# Designing a minibinder against a Microcella alkaliphila restriction endonuclease

Our starting design is a helical minibinder of 83 residues. It lays its first helix along a restriction endonuclease from Microcella alkaliphila, possibly just one domain of that protein. Every structure and outcome here is computed, and nothing has been measured at the bench.

Target: MTASAATGLAVAALVGALSTLRPTYTNEADLQRAIADHLTERGYTVQREVELSGADRIDIYLPVLRFGIEVKIKGNLSTVERQLTRYAASPAIDALILVTTRASHTRIPHTINDIPVAVHPLLEAGL

Starting design: DKLEKILPLILKEIKILIKELKELIKEGDEDNKVLVEQRASSLIEAVSSLMKFFEEVNNKEGKKEAEELEEEIEKIVEEFENN

A model of the two together, with the target as the first chain:
């Protein structure tokens, strides 16, 4: 089965979709909404603030792909990595995407618990 | 089964990105030249990977569609480079 290869292609396609977004935002909630609306307009099925297990809640979940998207505009590397590690343990997650304005987050591993992790920086300042 | 759900989404996204590339080129902004080249290169790579995947799983309809998308991207790049 080549489902792993298809997951990789879908991650790349999703990152491509995210790269076309030029969001205006004042906080993480605004950015989360902009991403969710952007993907909905492109035809993705989008759920927001989805509980994975226990108290873990991911900002955006794409149920057809089984992809989780987390949005960060602040936070240190180790705290964000631990959060993604908890999400990667969920049986509902086949890949994780971190949309971040923090360049330090690009050092997050590209795989956590055999789950692909893509980091998409929004480093376009313009403001 | 999961592949049957995911592949249409990938193809749909590629088609949208191609449409957006055409729109970016039509804007005619010289400041977008690098962005156009980067997006075109990424699309060619994605379509090539998709064609190889359809070959491996013997999906003739998917491969044909990917070939048509590749031809469309190549025409866009050729036209852009000739300007």
């Amino acid at each position: 089965m080549t489902a792993s290869a298809a997951t990789g292609l879908a991650v790349a396609a999703l990152v491509g979709a995210l790269s076309t977004l030029r969001p205006t935002y004042t906080n993480e909630a605004d950015l989360q909404r902009a991403i969710a609306d952007h993907l909905t307009e492109r035809g993705y099925t989008v759920q927001r603030e989805v509980e994975l297990s226990g108290a873990d809640r991911i900002d955006i979940y794409l149920p057809v792909l089984r992809f989780g998207i987390e949005v960060k505009i602040k936070g240190n590397l180790s705290t964000v990595e631990r959060q993604l590690t908890r999400y990667a343990a969920s049986p509902a997650i086949d890949a994780l995407i971190l949309v971040t304005t923090r360049a330090s987050h690009t050092r997050i591993p590209h795989t956590i618990n055999d789950i692909p992790v893509a980091v998409h920086p929004l480093l376009e300042a313009g403001l | 089964d999961k592949l049957e759900k995911i592949l249409p989404l990938i193809l749909k996204e590629i088609k949208i990105l191609i449409k957006e590339l055409k729109e970016l080129i039509k804007e005619g902004d010289e400041d977008n030249k690098v962005l156009v080249e980067q997006r075109a290169s990424s699309l060619i790579e994605a379509v090539s990977s998709l064609m190889k995947f359809f070959e491996e799983v013997n999906n003739k309809e998917g491969k044909k569609e990917a070939e048509e998308l590749e031809e469309e991207i190549e025409k866009i790049v050729e036209e852009f480079e000739n300007n």

The binder's Leu3, Ile6, Leu9, Ile10 and Leu17 cover a largely nonpolar surface, formed by an alanine-rich target helix and the loop bearing Val64 and Leu65. The binder's Glu13 and Glu20 pair with target Arg42, and its Lys2 with target Asp94. From the second helix, Phe53 reaches target Thr2.

Each candidate is built on the running best and compared with it. Mutations always refer to the binder.

## Leu9 to Ile and Glu13 to Ala

Problem: Leu9 rests on target Val64 and Leu65. Glu13 lies against target Ala13 and Ala17, forms a salt bridge with Arg42 and hydrogen-bonds to Tyr44. Do these mutations help, hurt or leave predicted binding alone?

Solution: They hurt badly, leaving no reliable pose. Losing glutamate's polar bonds is a plausible cause, but the paired mutations prevent a firm verdict.

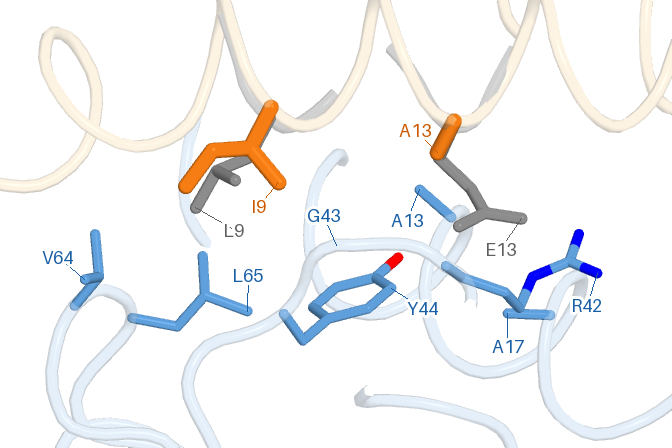
Glu13 to Ala and Leu9 to Ile, overlaid on the earlier pose near target Arg42, Tyr44, Val64 and Leu65, with old side chains gray, new ones orange and target residues blue. In every panel, a dashed line is a polar contact in that particular model; some don't hold up in repeat predictions, and the text doesn't count them.

## Leu3 to Ile

Problem: Leu3 touches target Ala3. Does isoleucine strengthen the modelled hold?

Solution: No, it stays roughly where it was. Isoleucine makes the same contact, so either shape seems acceptable.

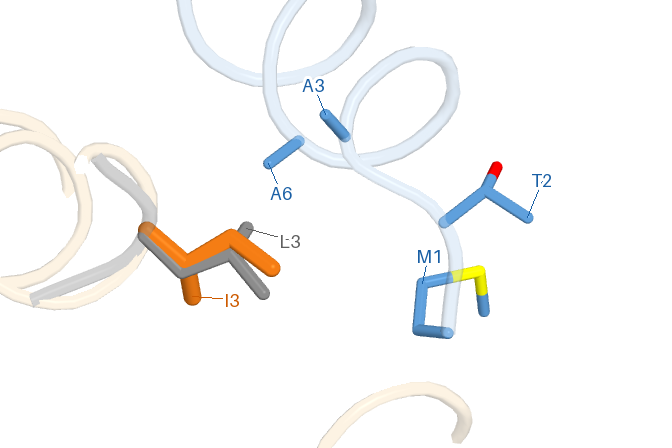
Leu3 to Ile beside target Thr2, Ala3 and Ala6.

## Lys2 to His and Ile6 to Phe

Problem: Lys2 pairs with target Asp94, close to the like charge of Arg66, and Ile6 leans on target Leu65. With both mutations, which way would predicted binding move?

Solution: Far downward, with no dependable placement. Histidine may lose the salt bridge, or phenylalanine may crowd the surface.

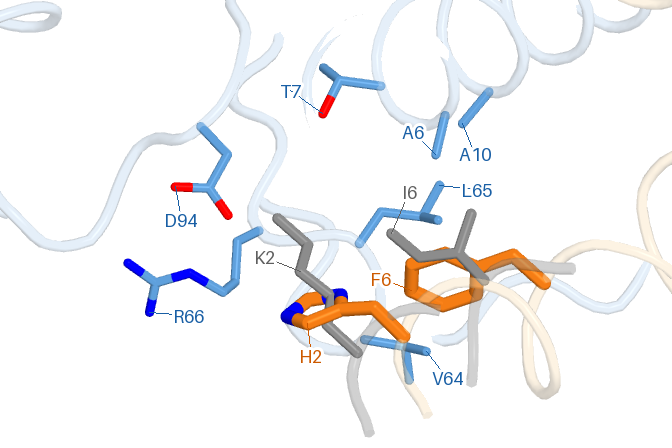
Ile6 to Phe and Lys2 to His near target Leu65, Arg66 and Asp94.

## Glu20 to Gln

Problem: Glu20 touches target Thr20 and forms a salt bridge with Arg42. True or false: with glutamine, the binder is expected to bind less well.

Solution: True, and by a wide margin; its pose becomes uncertain. Glutamine keeps the size but drops the charge, which this version of the binder may depend on.

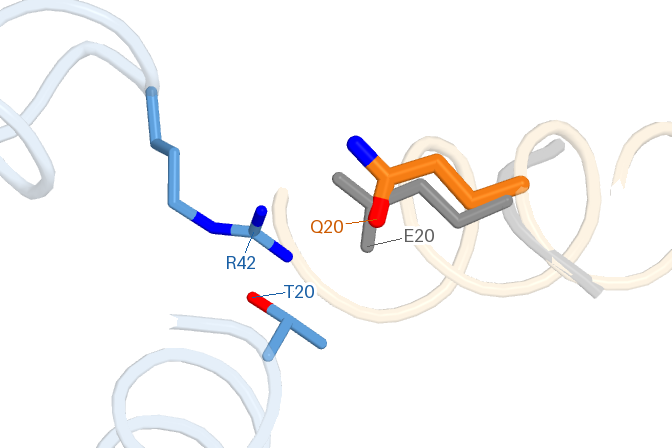
Glu20 to Gln, overlaid on the earlier pose beside target Thr20 and Arg42.

## Leu50 to Gln

Problem: Leu50, in the second helix, only grazes target Leu9. May I ask whether glutamine is bad news for predicted binding?

Solution: It is neither good nor bad. Glutamine grazes the same residue, and contacts elsewhere shuffle with no apparent net benefit. The starting design remains the running best.

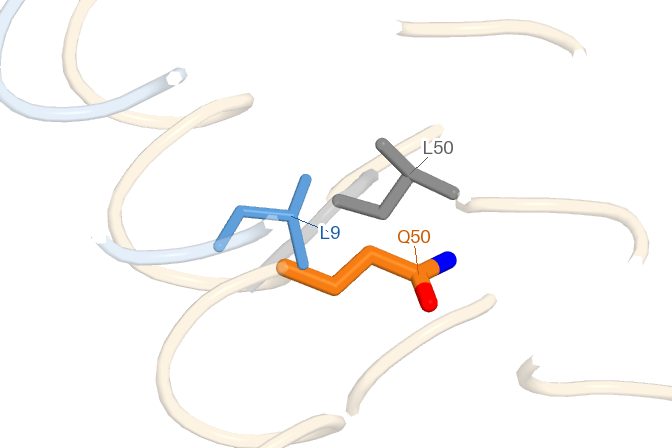
Leu50 to Gln near target Leu9.

## Lys2 to Arg and Leu17 to Asn

Problem: Lys2 pairs with target Asp94, and Leu17 covers target Gly16. How would you rate this pair of mutations: helpful, harmful or neutral?

Solution: Very harmful to predicted binding, and no convincing pose emerges. Asparagine may cover the glycine poorly, or arginine may sit badly near target Arg66.

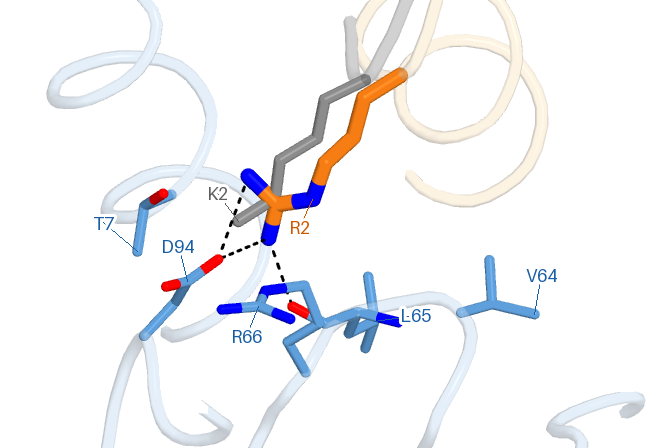
Lys2 to Arg near target Arg66 and Asp94.

## Ser49 to Gly

Problem: Ser49 just brushes target Leu9. Does glycine strengthen the predicted grip?

Solution: Yes, and this candidate becomes the running best. Gly49 itself hardly reaches the target, but binder Phe53 now meets target Ala5, Ala6 and Leu9, while binder Leu3 leaves target Ala3. Glycine usually destabilizes helices, yet removing the side chain may let this one settle closer.

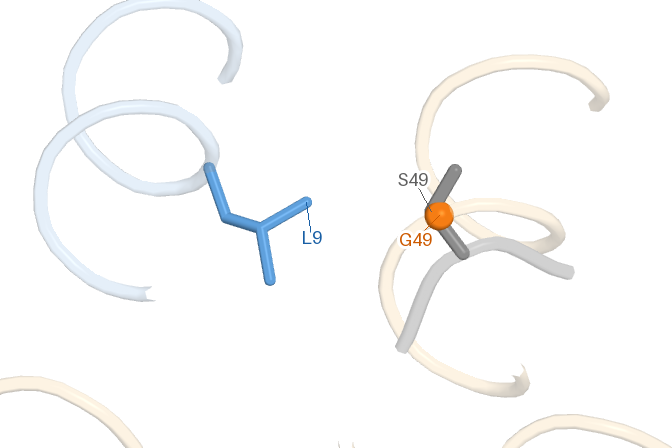
Ser49 to Gly near target Leu9.

## Lys5 to Arg and Ile6 to Val

Problem: Lys5 skims target Val64, and Ile6 rests on Leu65. If the running best acquires both mutations, where does computed binding go?

Solution: Downward. Arg5 lies against target Val64 and hydrogen-bonds to its backbone, while Val6 still touches Leu65. The contacts do not explain the decline, though valine's smaller bulk could contribute.

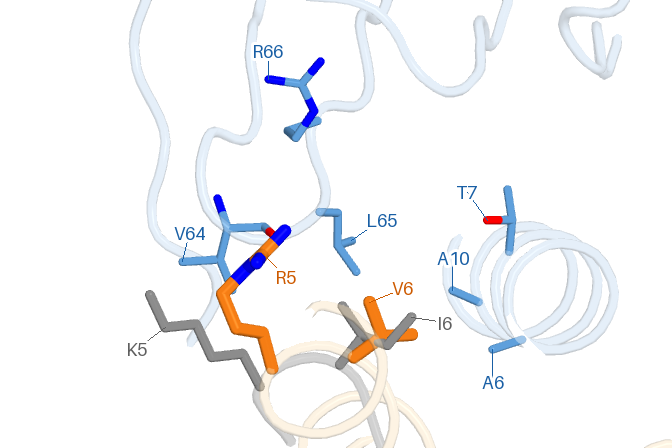
Ile6 to Val and Lys5 to Arg near target Val64 and Leu65.

## Leu9 to Ile and Ala46 to Ile

Problem: Binder Leu9 sits on target Val64 and Leu65, while Ala46 scarcely reaches target Leu9. True or false: this candidate is predicted to bind less well.

Solution: False; it does better, and both mutations carry forward. Ile9 adds target Tyr44 to its contacts, and Ile46 reaches target Ala12. Binder Leu50 gains target Leu9, while Phe53 withdraws from that residue and Ala6. Fuller nonpolar packing probably helps, though neither mutation can claim sole credit.

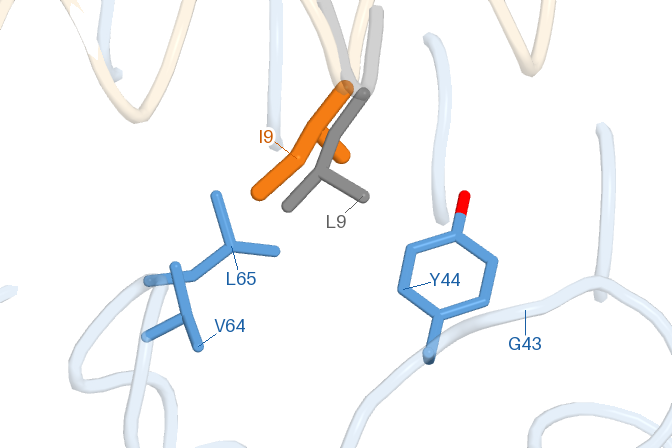
Leu9 to Ile near target Tyr44, Val64 and Leu65.

## Glu20 to Gln in the current design

Problem: Glu20 still forms its salt bridge with target Arg42. Is glutamine bad news for predicted binding this time?

Solution: Neither good nor bad, so glutamate stays. Gln20 touches target Thr20 and hydrogen-bonds to Arg42. The mutation that upset the starting design is now tolerated, perhaps because better packing elsewhere makes the charge dispensable.

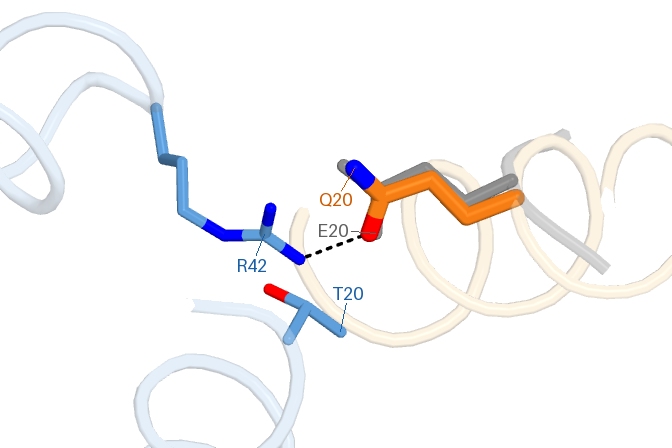
Glu20 to Gln beside target Thr20 and Arg42.

## Glu20 to Asp and Phe53 to Ala

Problem: Glu20 pairs with target Arg42, and Phe53 now only brushes target Thr2 and Leu9. Helpful, harmful or neutral for modelled binding?

Solution: Helpful, and both join the running best. Asp20 keeps the salt bridge and touches target Thr20, while Ala53 meets target Met1. Binder Arg39 trades contact with target Thr20 for a hydrogen bond to the backbone of Ser19, and binder Leu50 loses target Leu9. The shorter side chains may allow a closer fit, but their contributions cannot be separated.

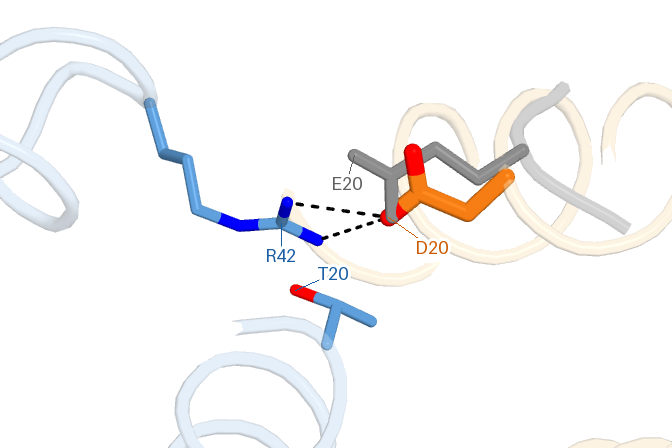
Glu20 to Asp beside target Thr20 and Arg42.

## Leu17 to Arg

Problem: Leu17 lies over target Gly16. Does arginine strengthen predicted binding?

Solution: No, it weakens it. Arg17 still covers the glycine, but probably brings an unwelcome charge to a nonpolar patch near target Arg42.

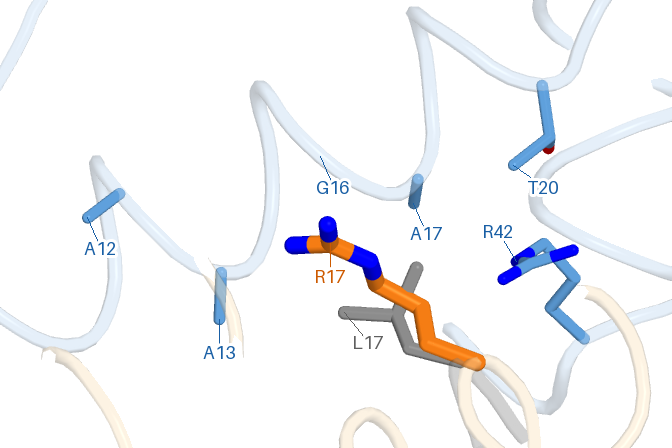
Leu17 to Arg near target Gly16 and Arg42.

## Ile14 to Val

Problem: Ile14 has no consistent contact with the target. Which way would valine move expected binding?

Solution: Probably nowhere. Valine also stays clear of the target, so the interface has little reason to respond.

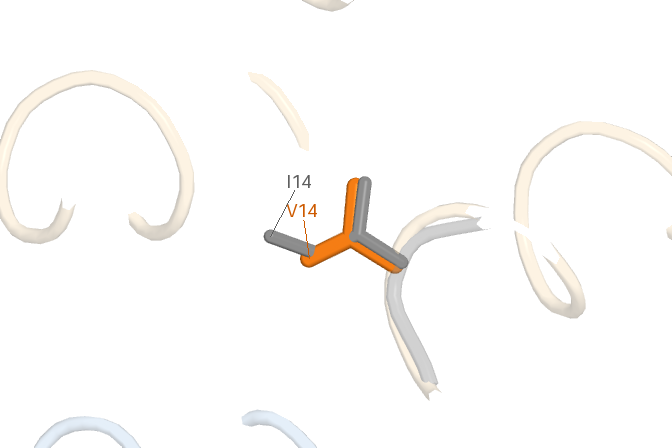
Ile14 to Val, with no target residue close enough to draw.

## Ile16 to Leu

Problem: Ile16 leans against target Arg42. True or false: leucine lowers predicted binding.

Solution: False; it does about as well. Leucine keeps the contact, suggesting that either nonpolar shape suits the arginine's flank.

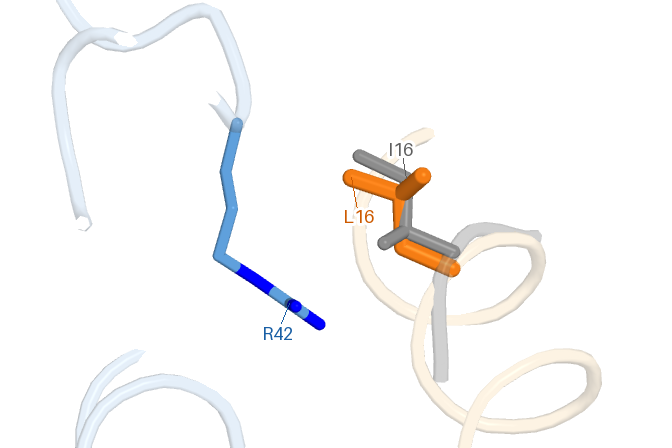
Ile16 to Leu beside target Arg42.

## Gly62 to Lys

Problem: Gly62, in the third helix, makes no lasting target contact. Would lysine be bad news for computed binding?

Solution: Neither good nor bad. Lysine likewise finds no partner, presumably being too far from the interface.

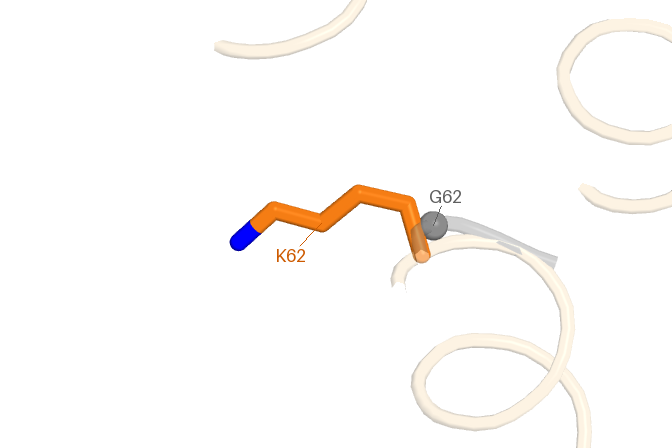
Gly62 to Lys, with no target residue within drawing range.

## Ile46 to Met

Problem: Ile46 sits against target Ala12. Does methionine help, hurt or make no difference?

Solution: The prediction is about the same, so isoleucine stays. Met46 spreads across target Leu9, Ala12 and Ala13, and binder Ile6 regains target Leu65. The cost of ordering a flexible side chain may offset the wider contact.

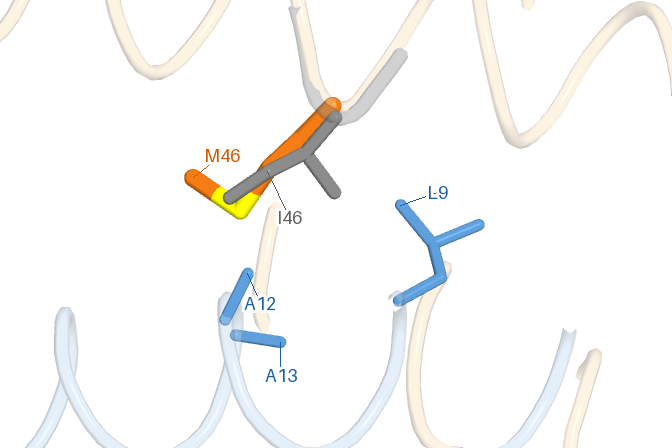
Ile46 to Met near target Leu9, Ala12 and Ala13.

## Glu13 to Ala and Leu35 to Lys

Problem: Glu13 bonds to target Arg42 and Tyr44, while Leu35 has no regular target partner. Do these mutations strengthen the modelled hold?

Solution: No, it gets weaker. Binder Ala13 loses both bonds and only grazes target Ala13 and Tyr44, and Lys35 brings positive charge near target Arg22. Either could be responsible, although both candidates lacking Glu13 fare worse.

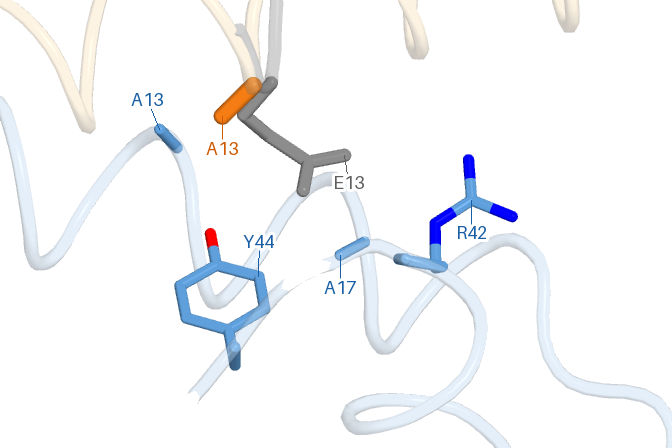
Glu13 to Ala near target Ala13, Ala17, Arg42 and Tyr44.

## What this target wants from a binder

The best design overall carries Leu9 to Ile, Glu20 to Asp, Ala46 to Ile, Ser49 to Gly and Phe53 to Ala. It is predicted to bind far better than the start, with a confidently modelled interface.

Final design: DKLEKILPIILKEIKILIKDLKELIKEGDEDNKVLVEQRASSLIEIVSGLMKAFEEVNNKEGKKEAEELEEEIEKIVEEFENN

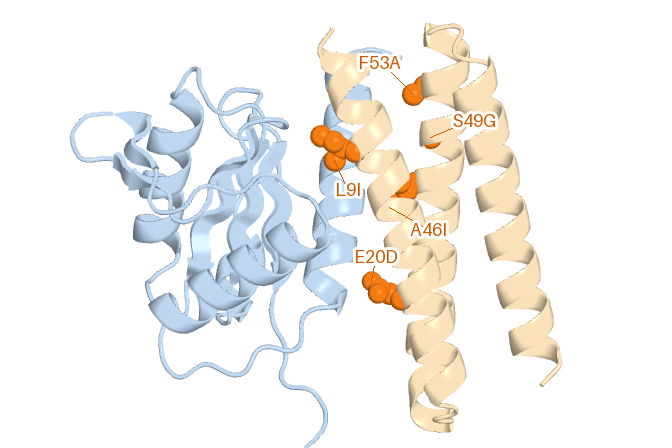
The final complex, with the target pale blue, the binder pale orange and side chains that differ from the start as orange spheres.

The predictions favor acidic side chains around target Arg42. These are binder Glu13, which also bonds to target Tyr44, and Asp20, although glutamine can serve at position 20 in a better-packed design. At the start of that helix, binder Lys2 pairs with target Asp94.

They also favor medium-sized nonpolar side chains at binder positions 6, 9, 10, 16 and 17, covering the alanine-rich helix, the Val64 and Leu65 loop and the flank of Arg42. On the binder's second helix, they favor isoleucine or methionine at 46 and small residues at 49 and 53, with the clearest evidence for Gly49. Binder Arg39 and Glu56 add hydrogen bonds to the target backbone at Ser19 and Met1.

The predictions argue against arginine at binder position 17. Less certainly, since these mutations come only in pairs, they discourage removing Glu13, replacing Lys2, resizing Ile6, or introducing Asn17 or Lys35.